# Fitting a helical minibinder to Spo0A

The surface this binder covers is a patchwork of helices and loops, with exposed aromatic and aliphatic side chains bordered by polar and charged ones. It belongs to Spo0A, the sporulation initiation factor, here from an unclassified Clostridium and possibly just one domain of the protein. Nothing below comes from a binding experiment: every structure and every effect is a prediction.

Target sequence: MTPCWYTLLKERIFLDEDNQLTAKIMILLNNLGLSPNLCGYSYLKRAIEMGYWDPTVLYHVTKMVYPDIAREYHTTVASVERAIRHCIDVIWERGNKELYYCILRGVNMEKPTNSSFIASLTESLRFLDKCRQS

Starting binder: MRFEEIKERLKRMKNKISKESLFQLINVTFSLFFVDQFQEFMEKVEGSENQEEKFEEFLEEMEEKFQELLKIAQ

Structure prediction before any mutation:
Amino acid sequence: MTPCWYTLLKERIFLDEDNQLTAKIMILLNNLGLSPNLCGYSYLKRAIEMGYWDPTVLYHVTKMVYPDIAREYHTTVASVERAIRHCIDVIWERGNKELYYCILRGVNMEKPTNSSFIASLTESLRFLDKCRQS
Amino acid sequence: MRFEEIKERLKRMKNKISKESLFQLINVTFSLFFVDQFQEFMEKVEGSENQEEKFEEFLEEMEEKFQELLKIAQ
């Protein structure tokens, strides 16, 4: 078994400190079965980053998150929403939804909404970071 | 730092999910741990001598910890 961290090490030994959160997000998304080739992959990465630093934006992703992403990637809010939803569909169709359940510590196995998916992964990262300080 | 918490989490999940999912959980959890440890390592060795030797020692330590997690899953 080749651990994901060997790959990260070979390509990321030159990571600057500002990219640590991004690396953790990519580890989560890749292991859930998403490909970086999906447009929604980049949108999810950005949405989780935004929610990690400011959790209040996750209460209204369509108003507080998607417009910034759409502007950054020169697309529309509707396209951002659809691309993220497609990523969740990919995980539920061919990805590792049991892993998603494990990451959330036992929530039910229903397919989440975009906002629920983003918020759950963001909180998991923040929780793990806080607990490691104890 | 939180390696002991990772071990306890894996012990709790060991008999609740498939072996395949348990190994994937180990990989994800350890990869997240590695990112933190690598960041701390890089900060500690900045400007020091023998960075290559220290890096190999770091990798050996990380491999030992990963093997500890795999043993829990067996």

The binder has 74 residues and three helices, with helix 2 supplying most of the initial contacts. Each candidate makes one substitution in the incumbent, the best design so far, and is compared with it.

## 1. p.Glu20Lys

The substitution p.Glu20Lys is predicted to be neutral, so the starting design stays. Neither glutamate nor lysine holds a lasting contact with the target from this spot on helix 2, which probably explains why reversing the charge matters so little.

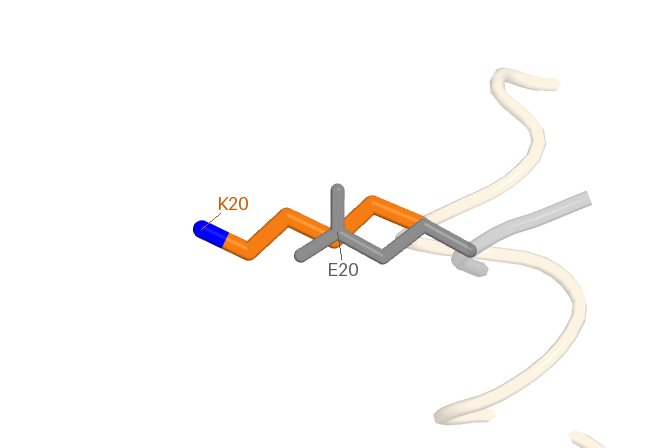
Position 20 in p.Glu20Lys, with the old side chain gray and the new one orange; target residues, blue in these close-ups, are too distant to appear. Each close-up shows one of several predicted models, with close polar atoms joined by dashes; the discussion ignores those that don't recur across predictions.

## 2. p.Ser21Thr

With p.Ser21Thr, predicted affinity rises sharply, and this candidate becomes the incumbent. Ser21, on helix 2, rests against target Glu98 and hydrogen-bonds to it. Threonine keeps both interactions, adds a hydrogen bond to target Asn96 and touches target Leu99. Binder Ser18 also gains a bond to Glu98, and binder Gln24 meets Leu99. A hydroxyl paired with a methyl seems well suited to this partly polar, partly greasy patch.

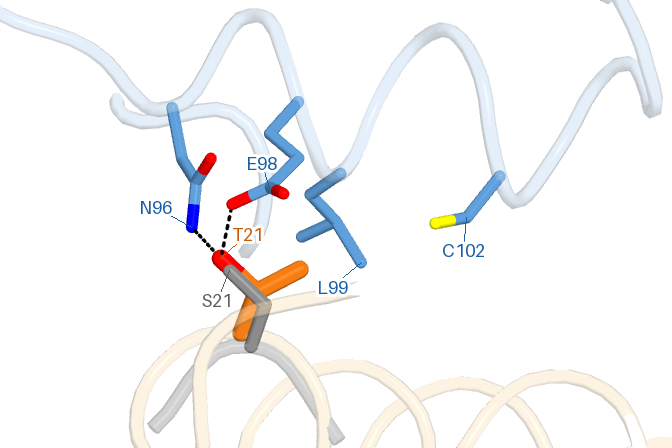
The p.Ser21Thr substitution beside target Asn96, Glu98, Leu99 and Cys102.

## 3. p.Glu63Arg

On helix 3, p.Glu63Arg is expected to hurt. Glutamate only grazes target Trp5, and arginine finds no regular partner. Some packing is gained elsewhere, but binder Asp36 loses its hydrogen bond to target Gln20 and binder Phe66 leaves target Pro3, so the cost may be indirect.

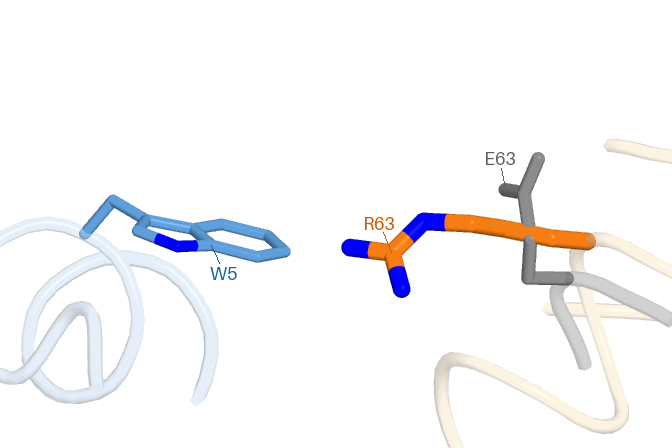
The p.Glu63Arg substitution near target Trp5.

## 4. p.Leu32Arg

Computed binding goes down steeply with p.Leu32Arg. Leu32, in the middle of helix 2, nestles against target Lys24, Ile27 and Leu128. The arginine variant cannot be placed reliably, so its contacts are unknown. A long, positive side chain is presumably unwelcome among hydrophobic groups and next to a lysine.

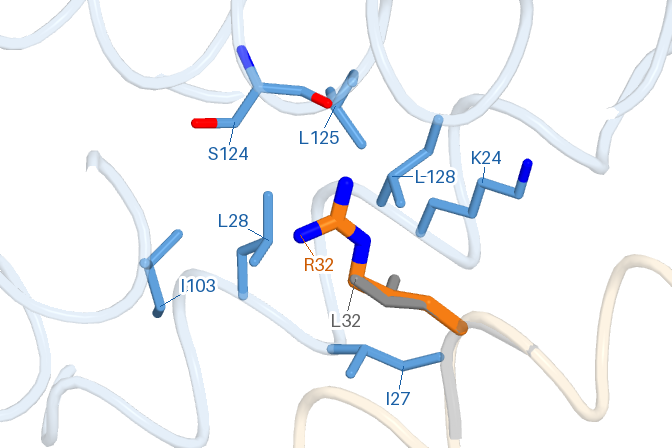
The p.Leu32Arg variant laid onto the incumbent's pose, among target residues including Lys24, Ile27, Leu28 and Leu128.

## 5. p.Arg9Ile

The p.Arg9Ile candidate is expected to be a weaker binder. From helix 1, Arg9 hydrogen-bonds to the backbone of target Cys102, despite the like charge of target Arg105 nearby. Isoleucine cannot make that bond and merely brushes Arg105, while binder Gln24 slips off target Leu99. The bond may be worth more than the relief from repulsion.

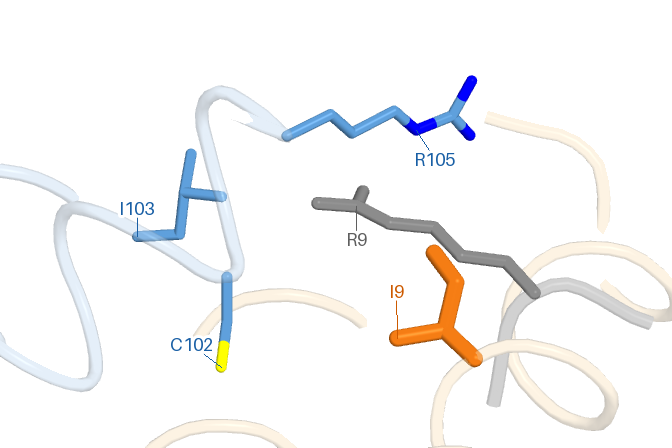
The p.Arg9Ile substitution with target Cys102, Ile103 and Arg105.

## 6. p.Ile17Phe

Predicted affinity falls with p.Ile17Phe. Both side chains reach from the loop before helix 2 to target Glu98 and Cys102. With phenylalanine, however, binder Ser18 loses its bond to Glu98, and binder Thr21 parts from target Asn96 and Leu99. The ring may unsettle its neighbors, at a cost that a new bond from binder Arg9 to the target backbone does not repay.

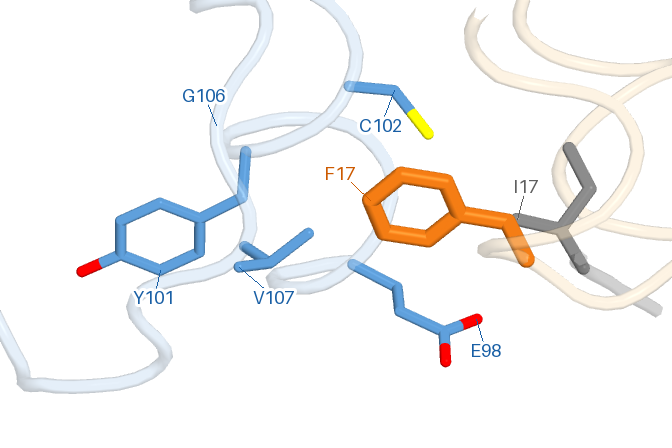
The p.Ile17Phe substitution among target Glu98, Tyr101, Cys102, Gly106 and Val107.

## 7. p.Asp36Gln

The substitution p.Asp36Gln is predicted to be strongly deleterious. Asp36, on helix 2, forms salt bridges with target Lys24 and Arg132 and a hydrogen bond with target Gln20. Uncharged glutamine retains only a faint touch on Gln20. Even with target Asp129 close by, this site appears to want a negative charge.

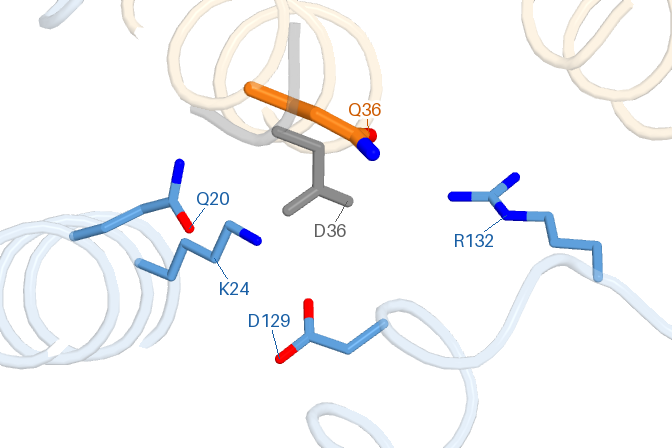
The p.Asp36Gln substitution with target Gln20, Lys24, Asp129 and Arg132.

## 8. p.Leu32Ile

Changing to an isomer, p.Leu32Ile, is expected to hurt. Isoleucine still meets target Lys24 and Leu128 but trades target Ile27 for Leu28, and binder Asp36 loses its bond to target Gln20. Together with the arginine result, this suggests that the site selects for leucine's shape as well as its hydrophobicity.

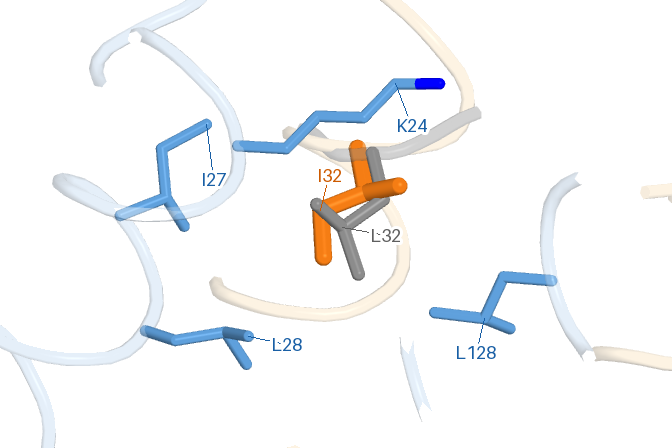
The p.Leu32Ile substitution against target Lys24, Ile27, Leu28 and Leu128.

## 9. p.Ile17Asn

With p.Ile17Asn, computed binding goes down. Asparagine gives up isoleucine's packing against target Glu98 and hardly reaches target Cys102. As with phenylalanine, the hydrogen bonds from binder Ser18 to Glu98 and from binder Thr21 to target Asn96 disappear. A medium-sized hydrophobic residue seems to hold this loop in register.

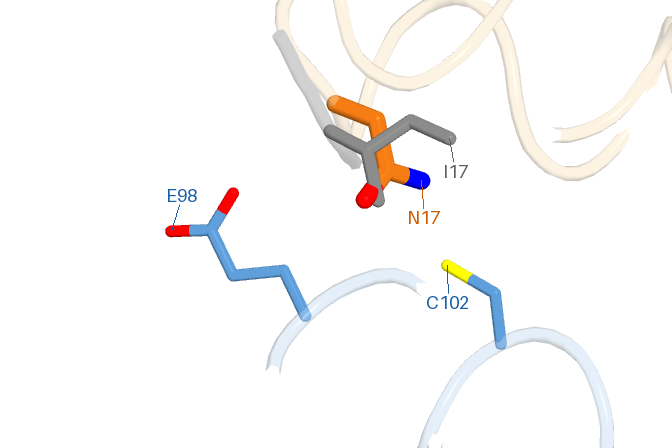
The p.Ile17Asn substitution beside target Glu98 and Cys102.

## 10. p.Phe55Trp

Predicted affinity is essentially unchanged by p.Phe55Trp, and the incumbent stays. Phe55, on helix 3, just skims target Leu9. Tryptophan lies against both Leu9 and target Arg12, and binder Phe38 joins it on Leu9. There appears to be room for a larger ring, but extra contact does not guarantee a gain.

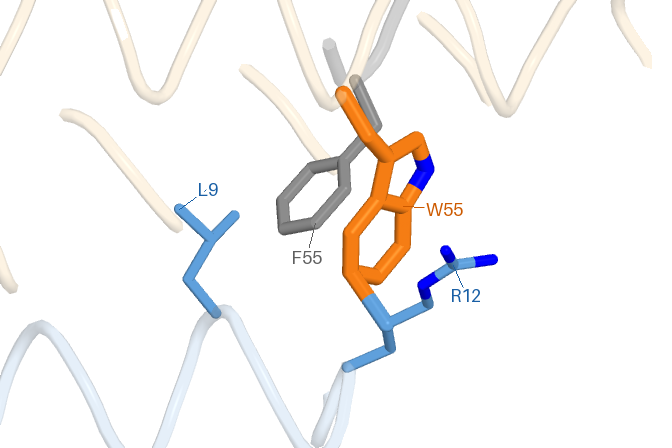
The p.Phe55Trp substitution near target Leu9 and Arg12.

## 11. p.Ser31Ile

The p.Ser31Ile candidate is expected to be a much weaker binder. Ser31 sits on helix 2, directly against target Ile27. With isoleucine, no trustworthy arrangement of the complex emerges. The likeliest reading is that the gap is too narrow for a bulky, branched side chain.

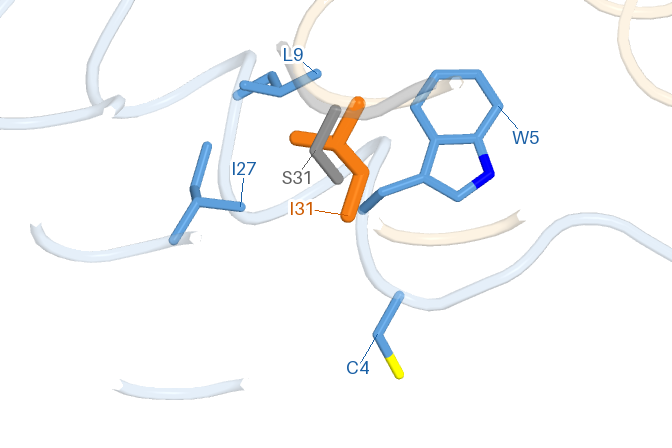
The p.Ser31Ile substitution with target Cys4, Trp5, Leu9 and Ile27.

## 12. p.Leu25Phe

On helix 2, p.Leu25Phe is predicted to be deleterious. Phenylalanine covers target Leu99 and Cys102 as leucine does, and helix 1 gains contacts, including a salt bridge from binder Glu5 to target Arg105. But binder Ser18, Thr21 and Asp36 lose their respective hydrogen bonds to target Glu98, Asn96 and Gln20. The larger ring may nudge the binder out of position.

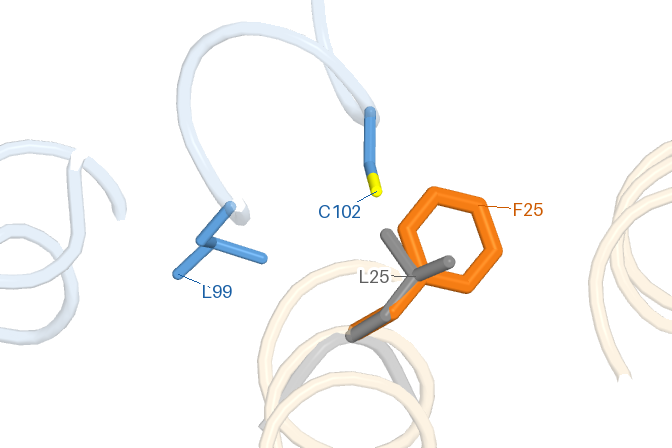
The p.Leu25Phe substitution against target Leu99 and Cys102.

## 13. p.Gln39Tyr

Computed binding goes up substantially with p.Gln39Tyr, which joins Thr21 in the new incumbent. Gln39, on helix 2, touches and hydrogen-bonds to target Gln20. Tyrosine lies along target Asn19 and Gln20 and hydrogen-bonds to the backbone of target Leu15 and Asp18. Its rigid ring probably provides packing while delivering the hydroxyl to that loop. Binder Phe34, Val35 and Asp36 also gain packing, though binder Phe66 leaves target Pro3.

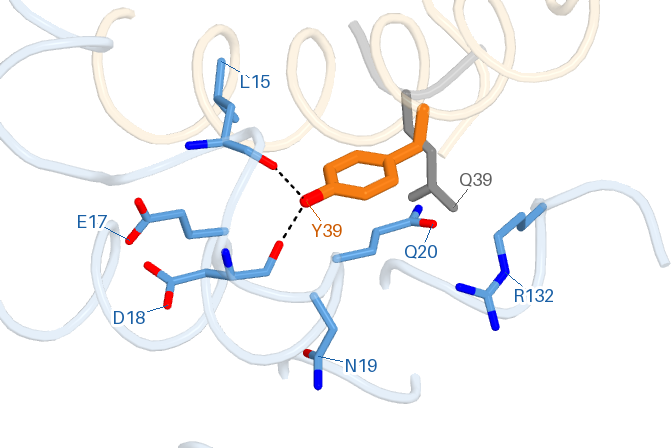
The p.Gln39Tyr substitution with target Leu15, Glu17, Asp18, Asn19, Gln20 and Arg132.

## 14. p.Glu63Ile

Predicted affinity falls with p.Glu63Ile. In this incumbent, Glu63 hydrogen-bonds to target Trp5, which isoleucine cannot do. Despite gains elsewhere, binder Phe30 and Phe34 also lose Trp5, and Phe34 loses target Tyr6. Since arginine fared poorly too, glutamate may help seat the binder around this tryptophan.

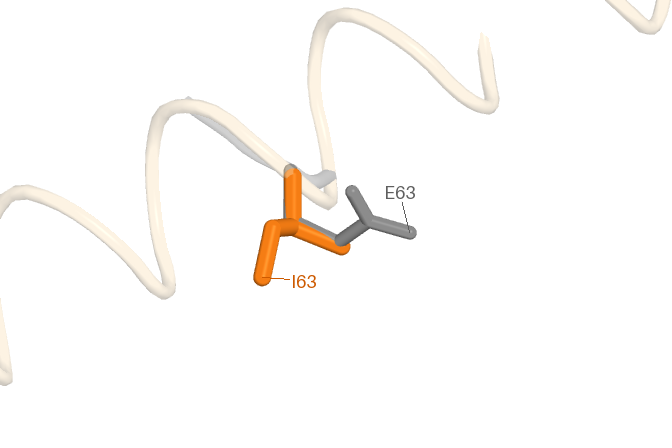
The p.Glu63Ile substitution, with the old binder laid onto the new pose and no target residue near enough to draw.

## 15. p.Met42Lys

The substitution p.Met42Lys is expected to hurt. Neither residue keeps in touch with the target from this position on helix 2, so direct contacts offer no explanation. Binder Phe38, Phe55 and Leu59 lose packing against target Leu15, Tyr6 and Pro3, respectively, hinting that methionine supports the binder's own structure.

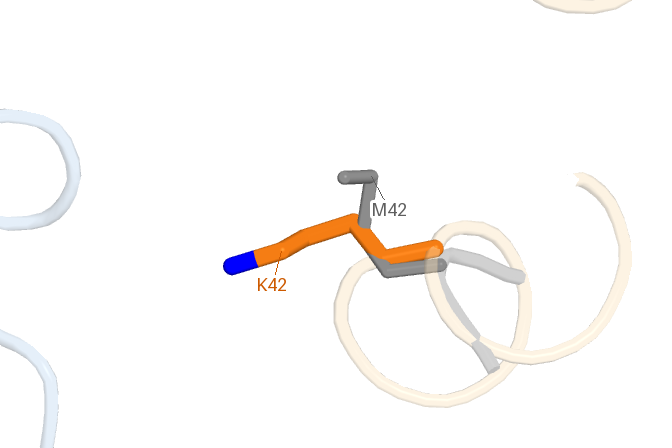
The p.Met42Lys substitution, with no target residue in drawing range.

## 16. p.Ser31Gly

With p.Ser31Gly, computed binding goes down. Serine's contact with target Ile27 dwindles to slight touches on Ile27 and target Trp5, while other contacts reshuffle. Glycine may leave a gap and loosen the helix. Given the isoleucine result, this position seems to need a side chain, but a small one.

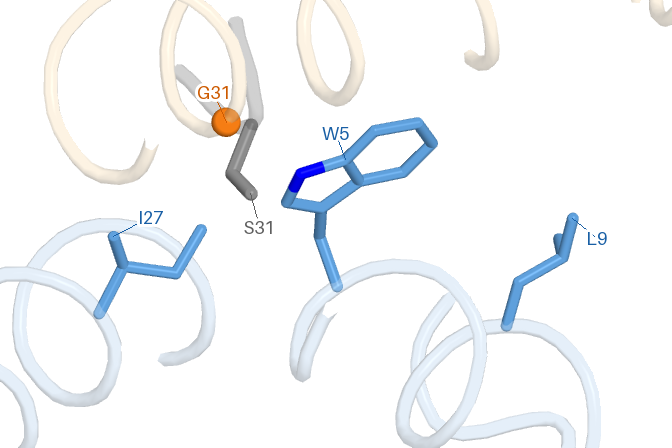
The p.Ser31Gly substitution beside target Trp5, Leu9 and Ile27.

## 17. p.Met62Ser

The p.Met62Ser candidate is expected to be a weaker binder. Met62 extends from helix 3 onto target Trp5. Serine loses that contact, presumably because it is too short and polar to cover an aromatic ring.

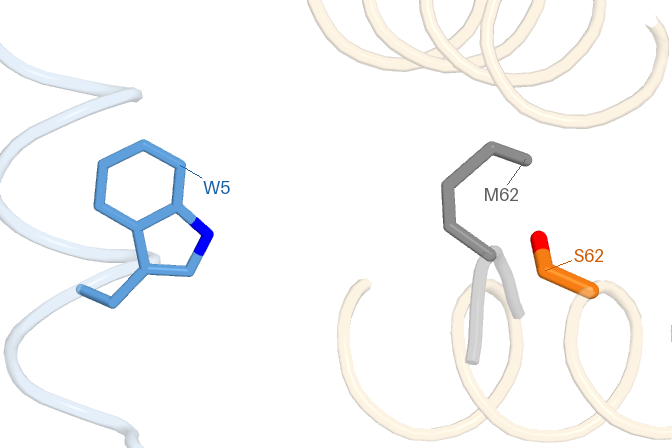
The p.Met62Ser substitution near target Trp5.

## 18. p.Leu59Lys

Predicted affinity falls sharply with p.Leu59Lys. Leu59, on helix 3, fits against target Pro3 and Tyr6, whereas lysine settles on no partner. Binder Phe55 also leaves Tyr6, and binder Met1 loses its backbone bond to target Leu128, with some polar contacts appearing elsewhere. A charge seems poorly tolerated in this hydrophobic cluster.

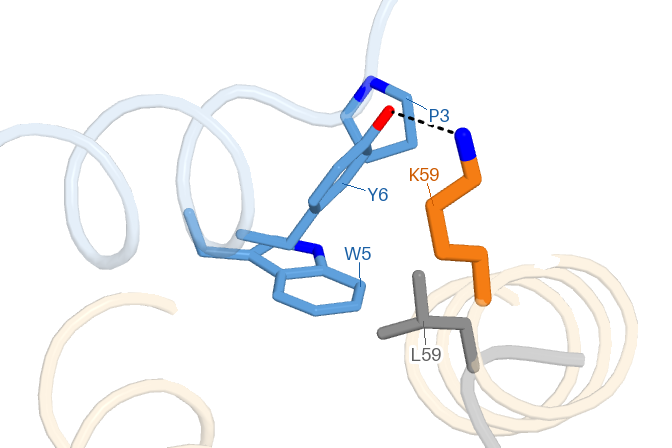
The p.Leu59Lys substitution with target Pro3, Trp5 and Tyr6.

## 19. p.Ser18Lys

In the loop before helix 2, p.Ser18Lys is predicted to be deleterious. Serine hydrogen-bonds to target Glu98, but lysine scarcely meets it despite the opposite charge. Binder Thr21 also loses target Asn96 and Leu99. A short, well-placed hydroxyl apparently serves better than a long, flexible amine.

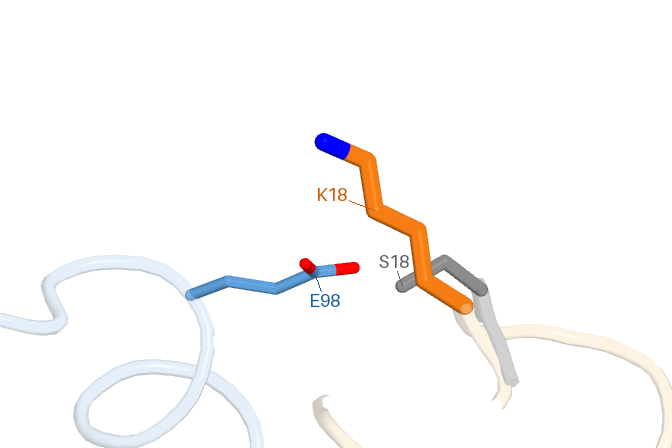
The p.Ser18Lys substitution beside target Glu98.

## What this target wants

The best design overall carries p.Ser21Thr/p.Gln39Tyr. It is predicted to bind far more strongly than the starting design, with a confidently modelled interface.

Final binder: MRFEEIKERLKRMKNKISKETLFQLINVTFSLFFVDQFYEFMEKVEGSENQEEKFEEFLEEMEEKFQELLKIAQ

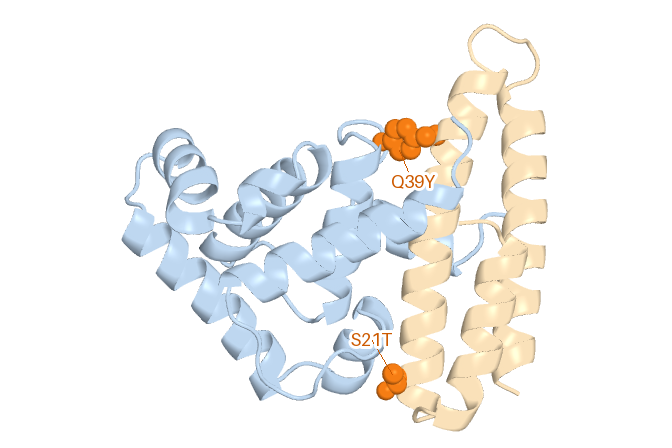
The final complex, with the target pale blue, the binder pale orange and the substituted side chains shown as orange spheres.

The predictions favor a helix 2 anchored toward both ends. At one, binder Thr21 and Ser18 offer short hydroxyls to the patch around target Asn96 and Glu98, flanked by medium-sized aliphatic residues at binder positions 17 and 25. At the other, binder Tyr39 reaches the backbone of the target loop around Leu15 and Asp18, and binder Asp36 pairs its negative charge with target Lys24. Between them, the preference is for leucine at binder position 32 and a small serine at 31, both against target Ile27.

Around target Pro3, Trp5 and Tyr6, the predictions favor hydrophobic cover from binder Leu59 and Met62, with Glu63 as a hydrogen-bond partner. Binder Phe30 and Phe34 also lie here but were never varied. Binder Arg9 and Met42 appear worth keeping, while positions 20 and 55 tolerate the substitutions tried.

The changes to avoid, on these predictions, are positive charges at binder positions 32 and 59, bulk at 31, loss of the acid at 36, and aromatic rings at 17 or 25, where they seem to disturb the neighboring hydrogen bonds.